The target was protein-glutamate methylesterase.

Target sequence: MEYSSSLPRDGRTIVVIGSSTGGARTLEVIFSQFPLVDAAVILVQHMPHSMNNALCRHIEEISFMETGIAEDGEAIEHGKVYVAPSDLHLKLIKNRTISLFDDRKVQYVRPSIDVAMTSLERRENDRVAGVILSGMGSDGAEGICHIKSIGGTTYAQALRTCAIHYMPRAAFATGRVDEMLPPEGIRENLIRFAGIL

Starting nanobody (both chains numbered sequentially): EVQLVESGGGVVQPGGSLRLSCVASRIDVSLYIMAWYRQTPGNQRDWLATITDGGKTYYADSVKGRFTVSRDNAKNTVYLQMNSLRPEDTALYYCRDGEYDYWGQGTLVTVSS

Computed backbone of the complex, before any changes:
């Protein structure tokens, strides 16, 4: 072809959101009327397995994003939210393919936010962001460091807005959080990061 | 409005020491996580140290063993003790609070022979 679409059209914009205790309320604020964005969103929520479907249905009902439980071997697509299923870890292979696996708990949880975030790679046409919301413990702190180390953008929920602030506090302590934002600010910054489809 | 004011910067020879102060208003530093950063011209801010509201401290590898972050709750002040200073430590130094995500204006440290 004399002119061809040699532009990198298969680049991925990936957002990983980590959430735990008190995070459901923050997710409500973020996803309420959330537009269809040009990114794949991976959501790692510490929750019992019985809550997996309810969370997916709720996010899909309140937002313009197609939402479902992540499936093993699935290629990520922009405009979708992938909820990590309870009792399995989630990682991305080459920033493209979801891999679910049954392994030991990491920081007493499965899925682990750290496992998901540390699976992301620096790739020339890919953009990545990591977000840590309200929760107990320190899951995601290592993941935030990794996201930053591969040139990604990092956010954490402003501590004053958290029901349980320990997870975003641990993220802040690493020095690798670009901005600490209230839920509405996270929403606005994710829309800006991803762009509306 | 929360204000963070850094001070204690200056000119020092290699191997010297300085203690930086970050005085806070309208927040109680004993209740919040606080951090120190530095910036050289044309570069992003580099994280140096964090002190939690419980007093636990964390350090970047580049300054571990040379810098110490501490807090004096009575003076509502966070400190950065900098020892064994090197020319590459020359930078504008900032404190940051984790509650409101405010930054100070910075205090300049110059390490030169």
């Amino acid at each position: 072809m004399e002119y061809s679409s040699s532009l990198p059209r298969d680049g991925r914009t990936i957002v990983v959101i980590g959430s735990s205790t008190g995070g459901a309320r923050t997710l409500e604020v973020i996803f309420s009327q959330f537009p269809l964005v040009d990114a794949a969103v991976i959501l790692v929520q510490h929750m019992p397995h019985s809550m997996n479907n309810a969370l997916c249905r709720h996010i899909e009902e309140i937002s313009f994003m197609e939402t479902g439980i992540a499936e093993d071997g699935e290629a990520i697509e922009h405009g979708k939210v992938y909820v990590a299923p309870s009792d399995l870890h989630l990682k991305l292979i080459k920033n493209r393919t979801i891999s679910l696996f049954d392994d030991r708990k990491v920081q007493y949880v499965r899925p682990s936010i750290d496992v998901a975030m540390t699976s992301l790679e620096r790739r020339e046409n890919d953009r990545v962001a990591g977000v840590i919301l309200s929760g107990m413990g320190s899951d995601g702190a290592e993941g935030i460091c990794h996201i930053k180390s591969i040139g990604g953008t990092t956010y954490a929920q402003a501590l004053r807005t958290c029901a349980i602030h320990y997870m975003p506090r641990a993220a802040f302590a690493t020095g690798r959080v670009d901005e600490m934002l209230p839920p509405e600010g996270i929403r606005e910054n994710l829309i800006r990061f991803a762009g509306i489809l | 409005e929360v204000q963070l004011v850094e001070s204690g910067g200056g000119v020092v020879q290699p191997g010297g020491s300085l203690r930086l102060s970050c005085v806070a208003s309208r927040i109680d530093v004993s209740l919040y996580i606080m951090a120190w950063y530095r910036q050289t011209p044309g570069n992003q801010r580099d994280w140096l140290a964090t002190i939690t509201d419980g007093g636990k401290t964390y350090y970047a590898d580049s300054v571990k063993g040379r810098f110490t972050v501490s807090r004096d709750n009575a003076k509502n002040t966070v400190y950065l003790q900098m020892n064994s200073l090197r020319p590459e430590d020359t930078a504008l130094y900032y404190c940051r609070d984790g509650e409101y995500d405010y930054w100070g204006q910075g205090t300049l440290v110059t390490v030169s022979s």

All structures and binding changes here came from computational prediction, and none was measured at the bench.

The first variant, D101N, changed a binder CDR3 aspartate that lay against target M180 and hydrogen-bonded to its backbone. It scored far below the starting design, which remained the reference. No reliable pose emerged. Asparagine is nearly the same size as aspartate, so the negative charge probably mattered.

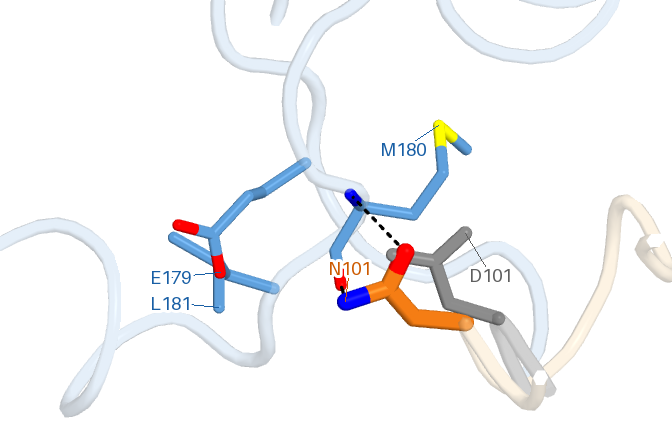
D101N near target E179, M180 and L181, with the old side chain gray, the new one orange and the target's residues blue. The close-ups each come from a single predicted structure, whose polar contacts are dashed; a bond that most other predictions lack is treated as absent in the text.

T52F+D53T altered two CDR2 neighbors of target R169: T52 rested against it and D53 formed a salt bridge with it. The pair was expected to hurt binding badly. The complex could not be modelled with confidence. Either the added bulk or the missing charge could have been responsible.

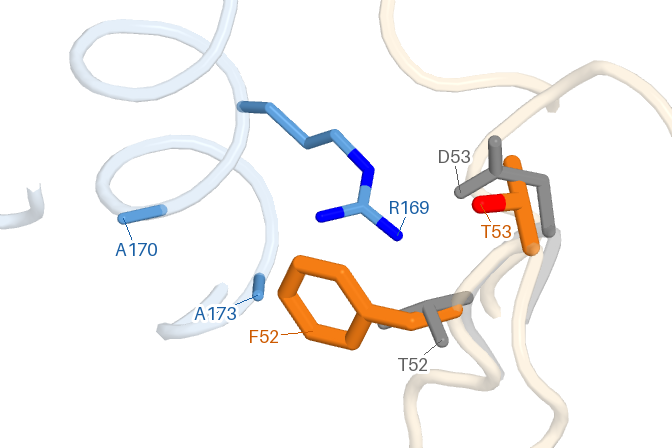
T52F+D53T laid onto the earlier pose, with target R169, A170 and A173.

G98V added a side chain to a CDR3 glycine that only grazed target L159, F172 and M180. This variant fell far below the reference. Its placement was uncertain, perhaps because valine needed more room or disfavored a backbone shape open to glycine.

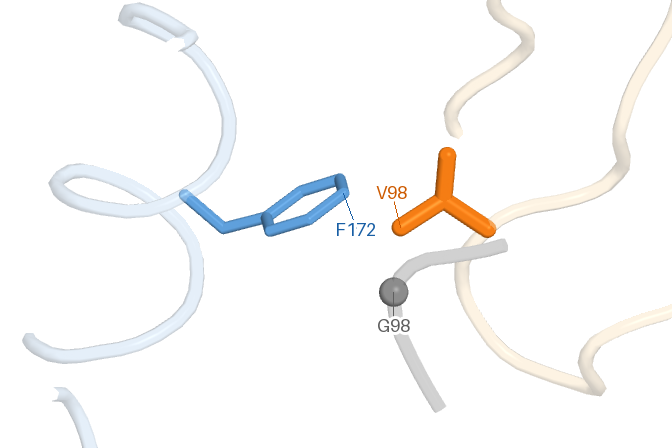
G98V beside target F172.

Y58F removed the hydroxyl from a CDR2 tyrosine lying against target A173. The variant scored level with the reference and was not kept. Phenylalanine made the same contact, suggesting that the hydroxyl contributed little.

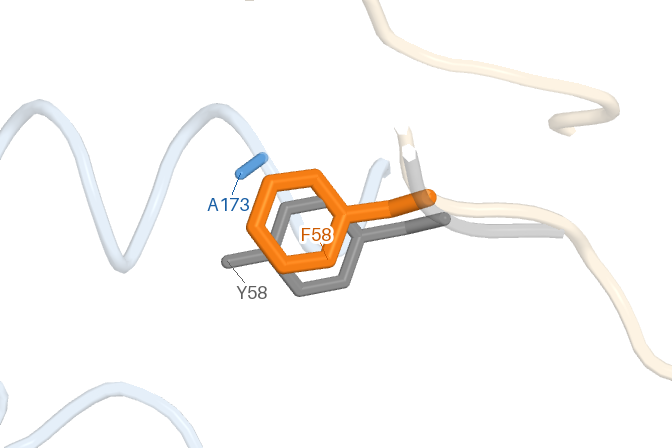
Y58F beside target A173.

E99A shortened a CDR3 glutamate that contacted target L159 and R160 and hydrogen-bonded with the latter. It scored above the reference and took its place. Alanine only brushed target A158, L159 and R160, but binder G98 gained a backbone-to-backbone hydrogen bond with L159. The smaller side chain may have let the loop settle against the target's main chain.

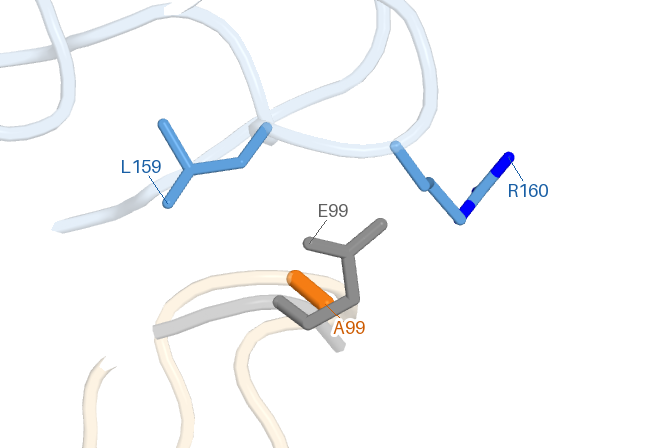
E99A with target L159 and R160.

On the E99A background, Y100E replaced a CDR3 tyrosine resting on target R160. Predicted binding was essentially unchanged, so tyrosine stayed. Glutamate kept the contact and added a salt bridge to R160, while binder A99 gained backbone hydrogen bonds with target L159 and R160. The cost of losing the ring and desolvating a charge may have offset these gains.

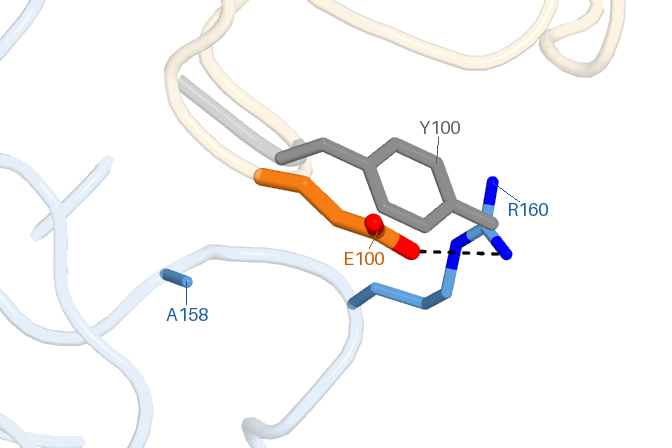
Y100E with target A158 and R160.

R96Y exchanged a CDR3 arginine that leaned on target F172 and hydrogen-bonded to the backbone of target V177 and D178. The mutation was expected to hurt severely. No dependable pose was found. Tyrosine probably could not reproduce arginine's combination of flexible reach and multiple hydrogen-bond donors.

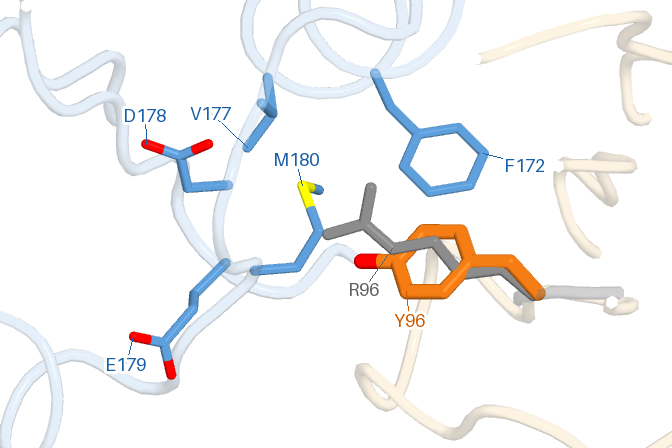
R96Y laid onto the earlier pose, with target F172, V177, D178, E179 and M180.

D53E+Y100R lengthened the acid paired with target R169 and replaced the ring on target R160. Together they scored far below the reference. Binder E53 retained the salt bridge and lay against R169, whereas binder R100 brought a positive charge close to R160. Repulsion was a plausible cause, though neither mutation was tested alone.

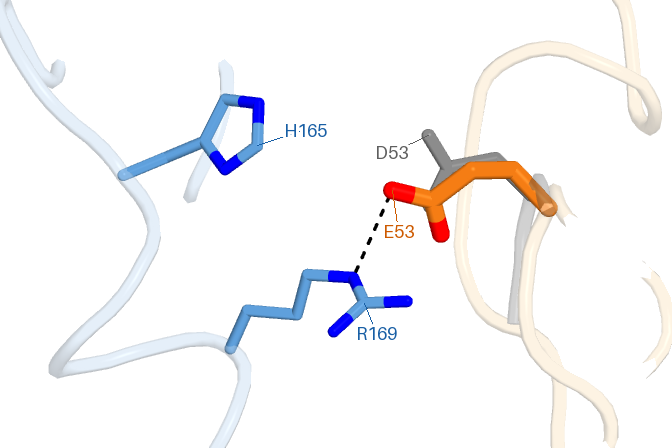
D53E with target H165 and R169.

D101Y put an aromatic ring in place of the aspartate, which in this reference touched target E179 and M180 and bonded to the M180 backbone. A large loss of binding was predicted. The variant had no trustworthy pose. As with D101N, the charge was gone, and here extra bulk may have compounded the problem.

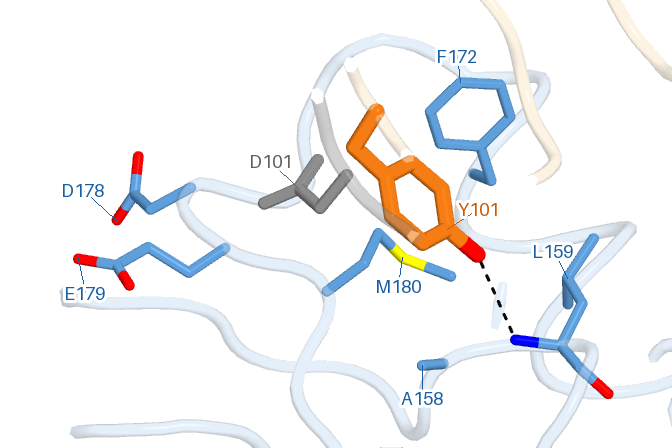
D101Y with target A158, L159, F172, D178, E179 and M180.

I33V trimmed a CDR1 isoleucine seated on target F172 and A173. It scored about even with the reference, and isoleucine was retained. Valine still met F172 and touched target L159 and R169 instead of A173. A smaller β-branched side chain apparently served equally well.

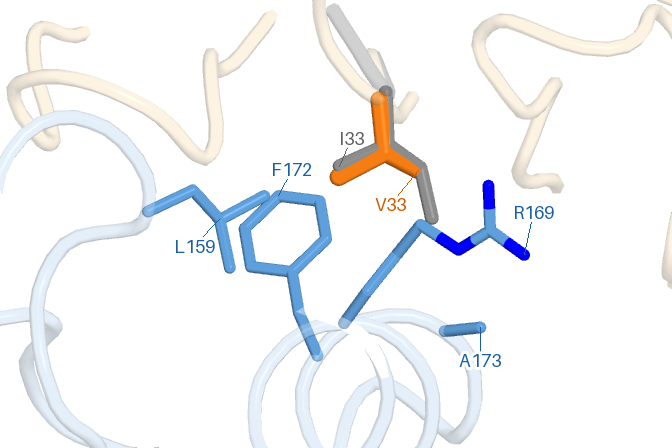
I33V with target L159, R169, F172 and A173.

D28I+Y32D changed two CDR1 residues, neither in steady contact with the target. The pair was expected to help and became the reference, carrying E99A with it. The new residues made no steady contact either, although binder A99 gained a backbone hydrogen bond with target R160. The contacts did not explain how this arose or which mutation mattered.

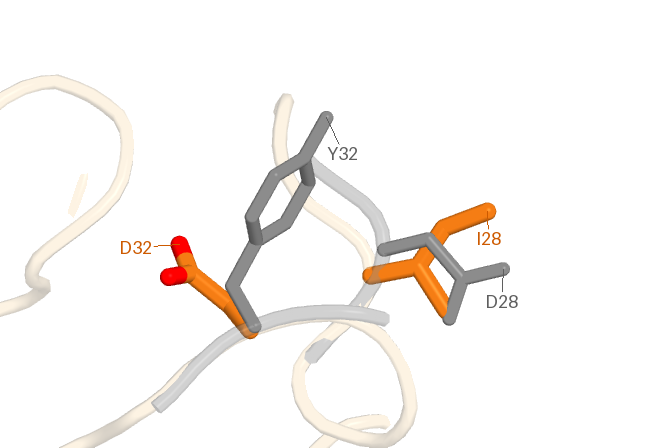
D28I+Y32D, with no target residue close enough to be drawn.

A99E+D101N restored glutamate where alanine's backbone bonded to target R160, and neutralized the aspartate on target M180. This combination landed far below the new reference. Binder N101 kept both M180 interactions, and binder E99 lay against target L159 without the R160 bond. The bond from binder G98 to L159 disappeared, as did the contact of binder T52 with target R169. Each substitution had been the less favored option earlier, so both may have contributed.

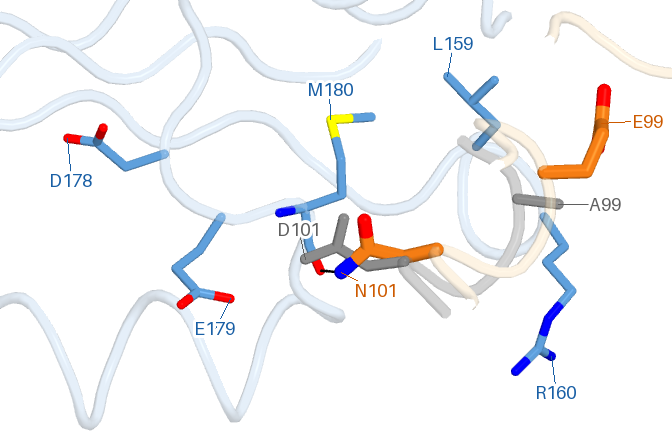
A99E+D101N with target L159, R160, D178, E179 and M180.

T50Y+D101Y enlarged two residues that each touched a target residue and bonded to its backbone: T50 in CDR2 at A173, and D101 at M180. The variant was expected to hurt greatly. Its binding mode was unresolved. Because D101Y had already scored poorly alone, little could be inferred about T50Y.

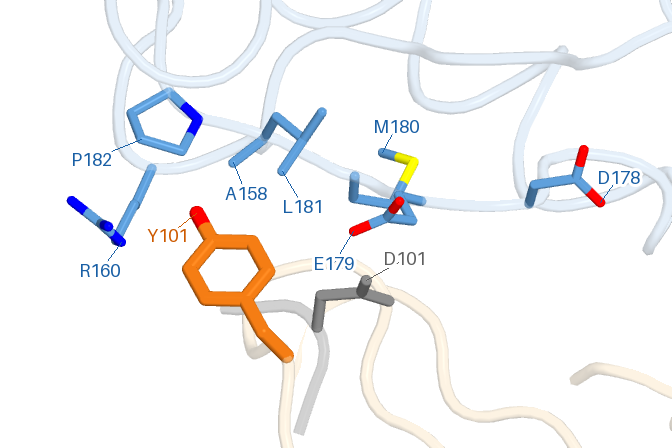
D101Y laid onto the earlier pose, with target A158, R160, D178, E179, M180, L181 and P182.

G98L+D101E replaced the glycine whose backbone bonded to target L159 and extended the acid on target M180 by one carbon. It scored far below the reference. Again no pose was convincing. Crowding at binder position 98 would fit the G98V result, so whether glutamate could stand in for D101 remained open.

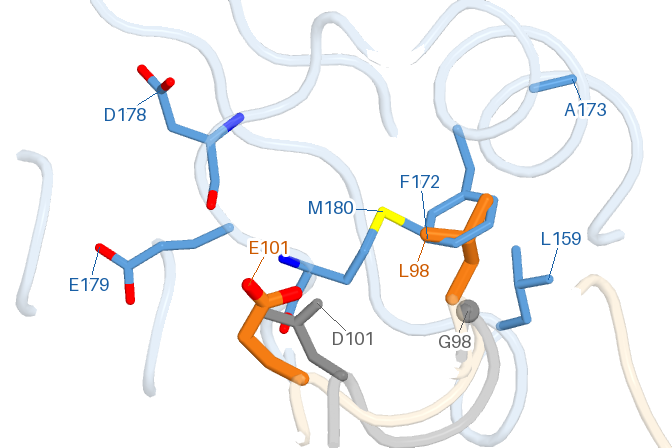
G98L+D101E with target L159, F172, A173, D178, E179 and M180.

A99S added a hydroxyl to the alanine whose backbone bonded to target R160. It was expected neither to help nor to hurt, and was not adopted. Serine preserved the bond, and binder D101 picked up a contact with target E179. Small size seemed to matter more here than polarity.

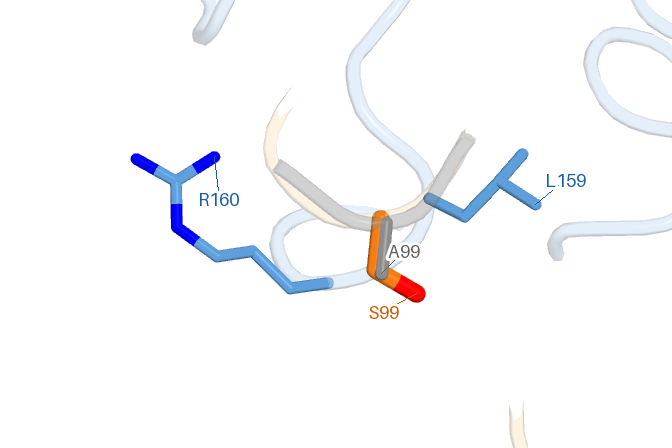
A99S with target L159 and R160.

I33L moved the branch point of the side chain resting on target F172 and A173. The variant scored far below the reference. Leucine kept both contacts and reached target R169. Elsewhere in the binder, D32 gained a salt bridge with R169 and T50 touched F172, while T52 lost its R169 contact. Since valine had been tolerated, β-branching may have mattered, though the contacts alone did not account for so large a drop.

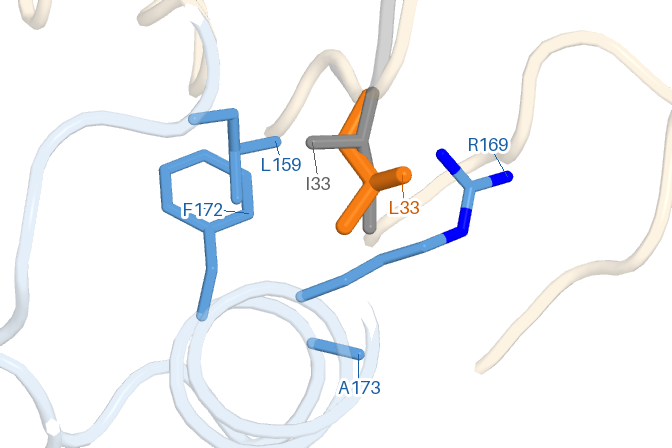
I33L with target L159, R169, F172 and A173.

The best design was D28I+Y32D+E99A, which scored far above the start and had a confidently predicted interface.

Final sequence: EVQLVESGGGVVQPGGSLRLSCVASRIIVSLDIMAWYRQTPGNQRDWLATITDGGKTYYADSVKGRFTVSRDNAKNTVYLQMNSLRPEDTALYYCRDGAYDYWGQGTLVTVSS

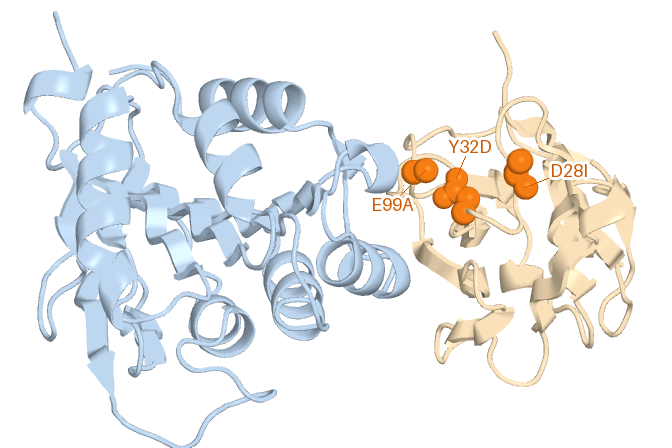
The final complex, with the target pale blue, the binder pale orange and side chains differing from the start as orange spheres.

Overall, the predictions favored a binder that covered the target's helical F172 and A173 while hydrogen-bonding to nearby backbone. On that patch, binder position 33 favored isoleucine or valine over leucine, and position 58 accepted either tyrosine or phenylalanine. Binder A35, W47 and T50 also contacted this region, but were never varied individually. Binder T52 and D53 met target R169, and the results were consistent with keeping a small residue and an acid there.

In CDR3, the predictions favored R96 for reaching the backbone of target V177 and D178, and D101 at the target's M180 strand. Glycine at binder position 98 and alanine or serine at 99 suited backbone pairing with target L159 and R160. Position 100 took tyrosine or glutamate, and the binder's I28 and D32 were favored as a pair despite lacking steady contacts. The changes to avoid were added bulk at binder positions 98 and 99, tyrosine at 96, loss of the charge at 101 and, less certainly, a positive charge facing target R160.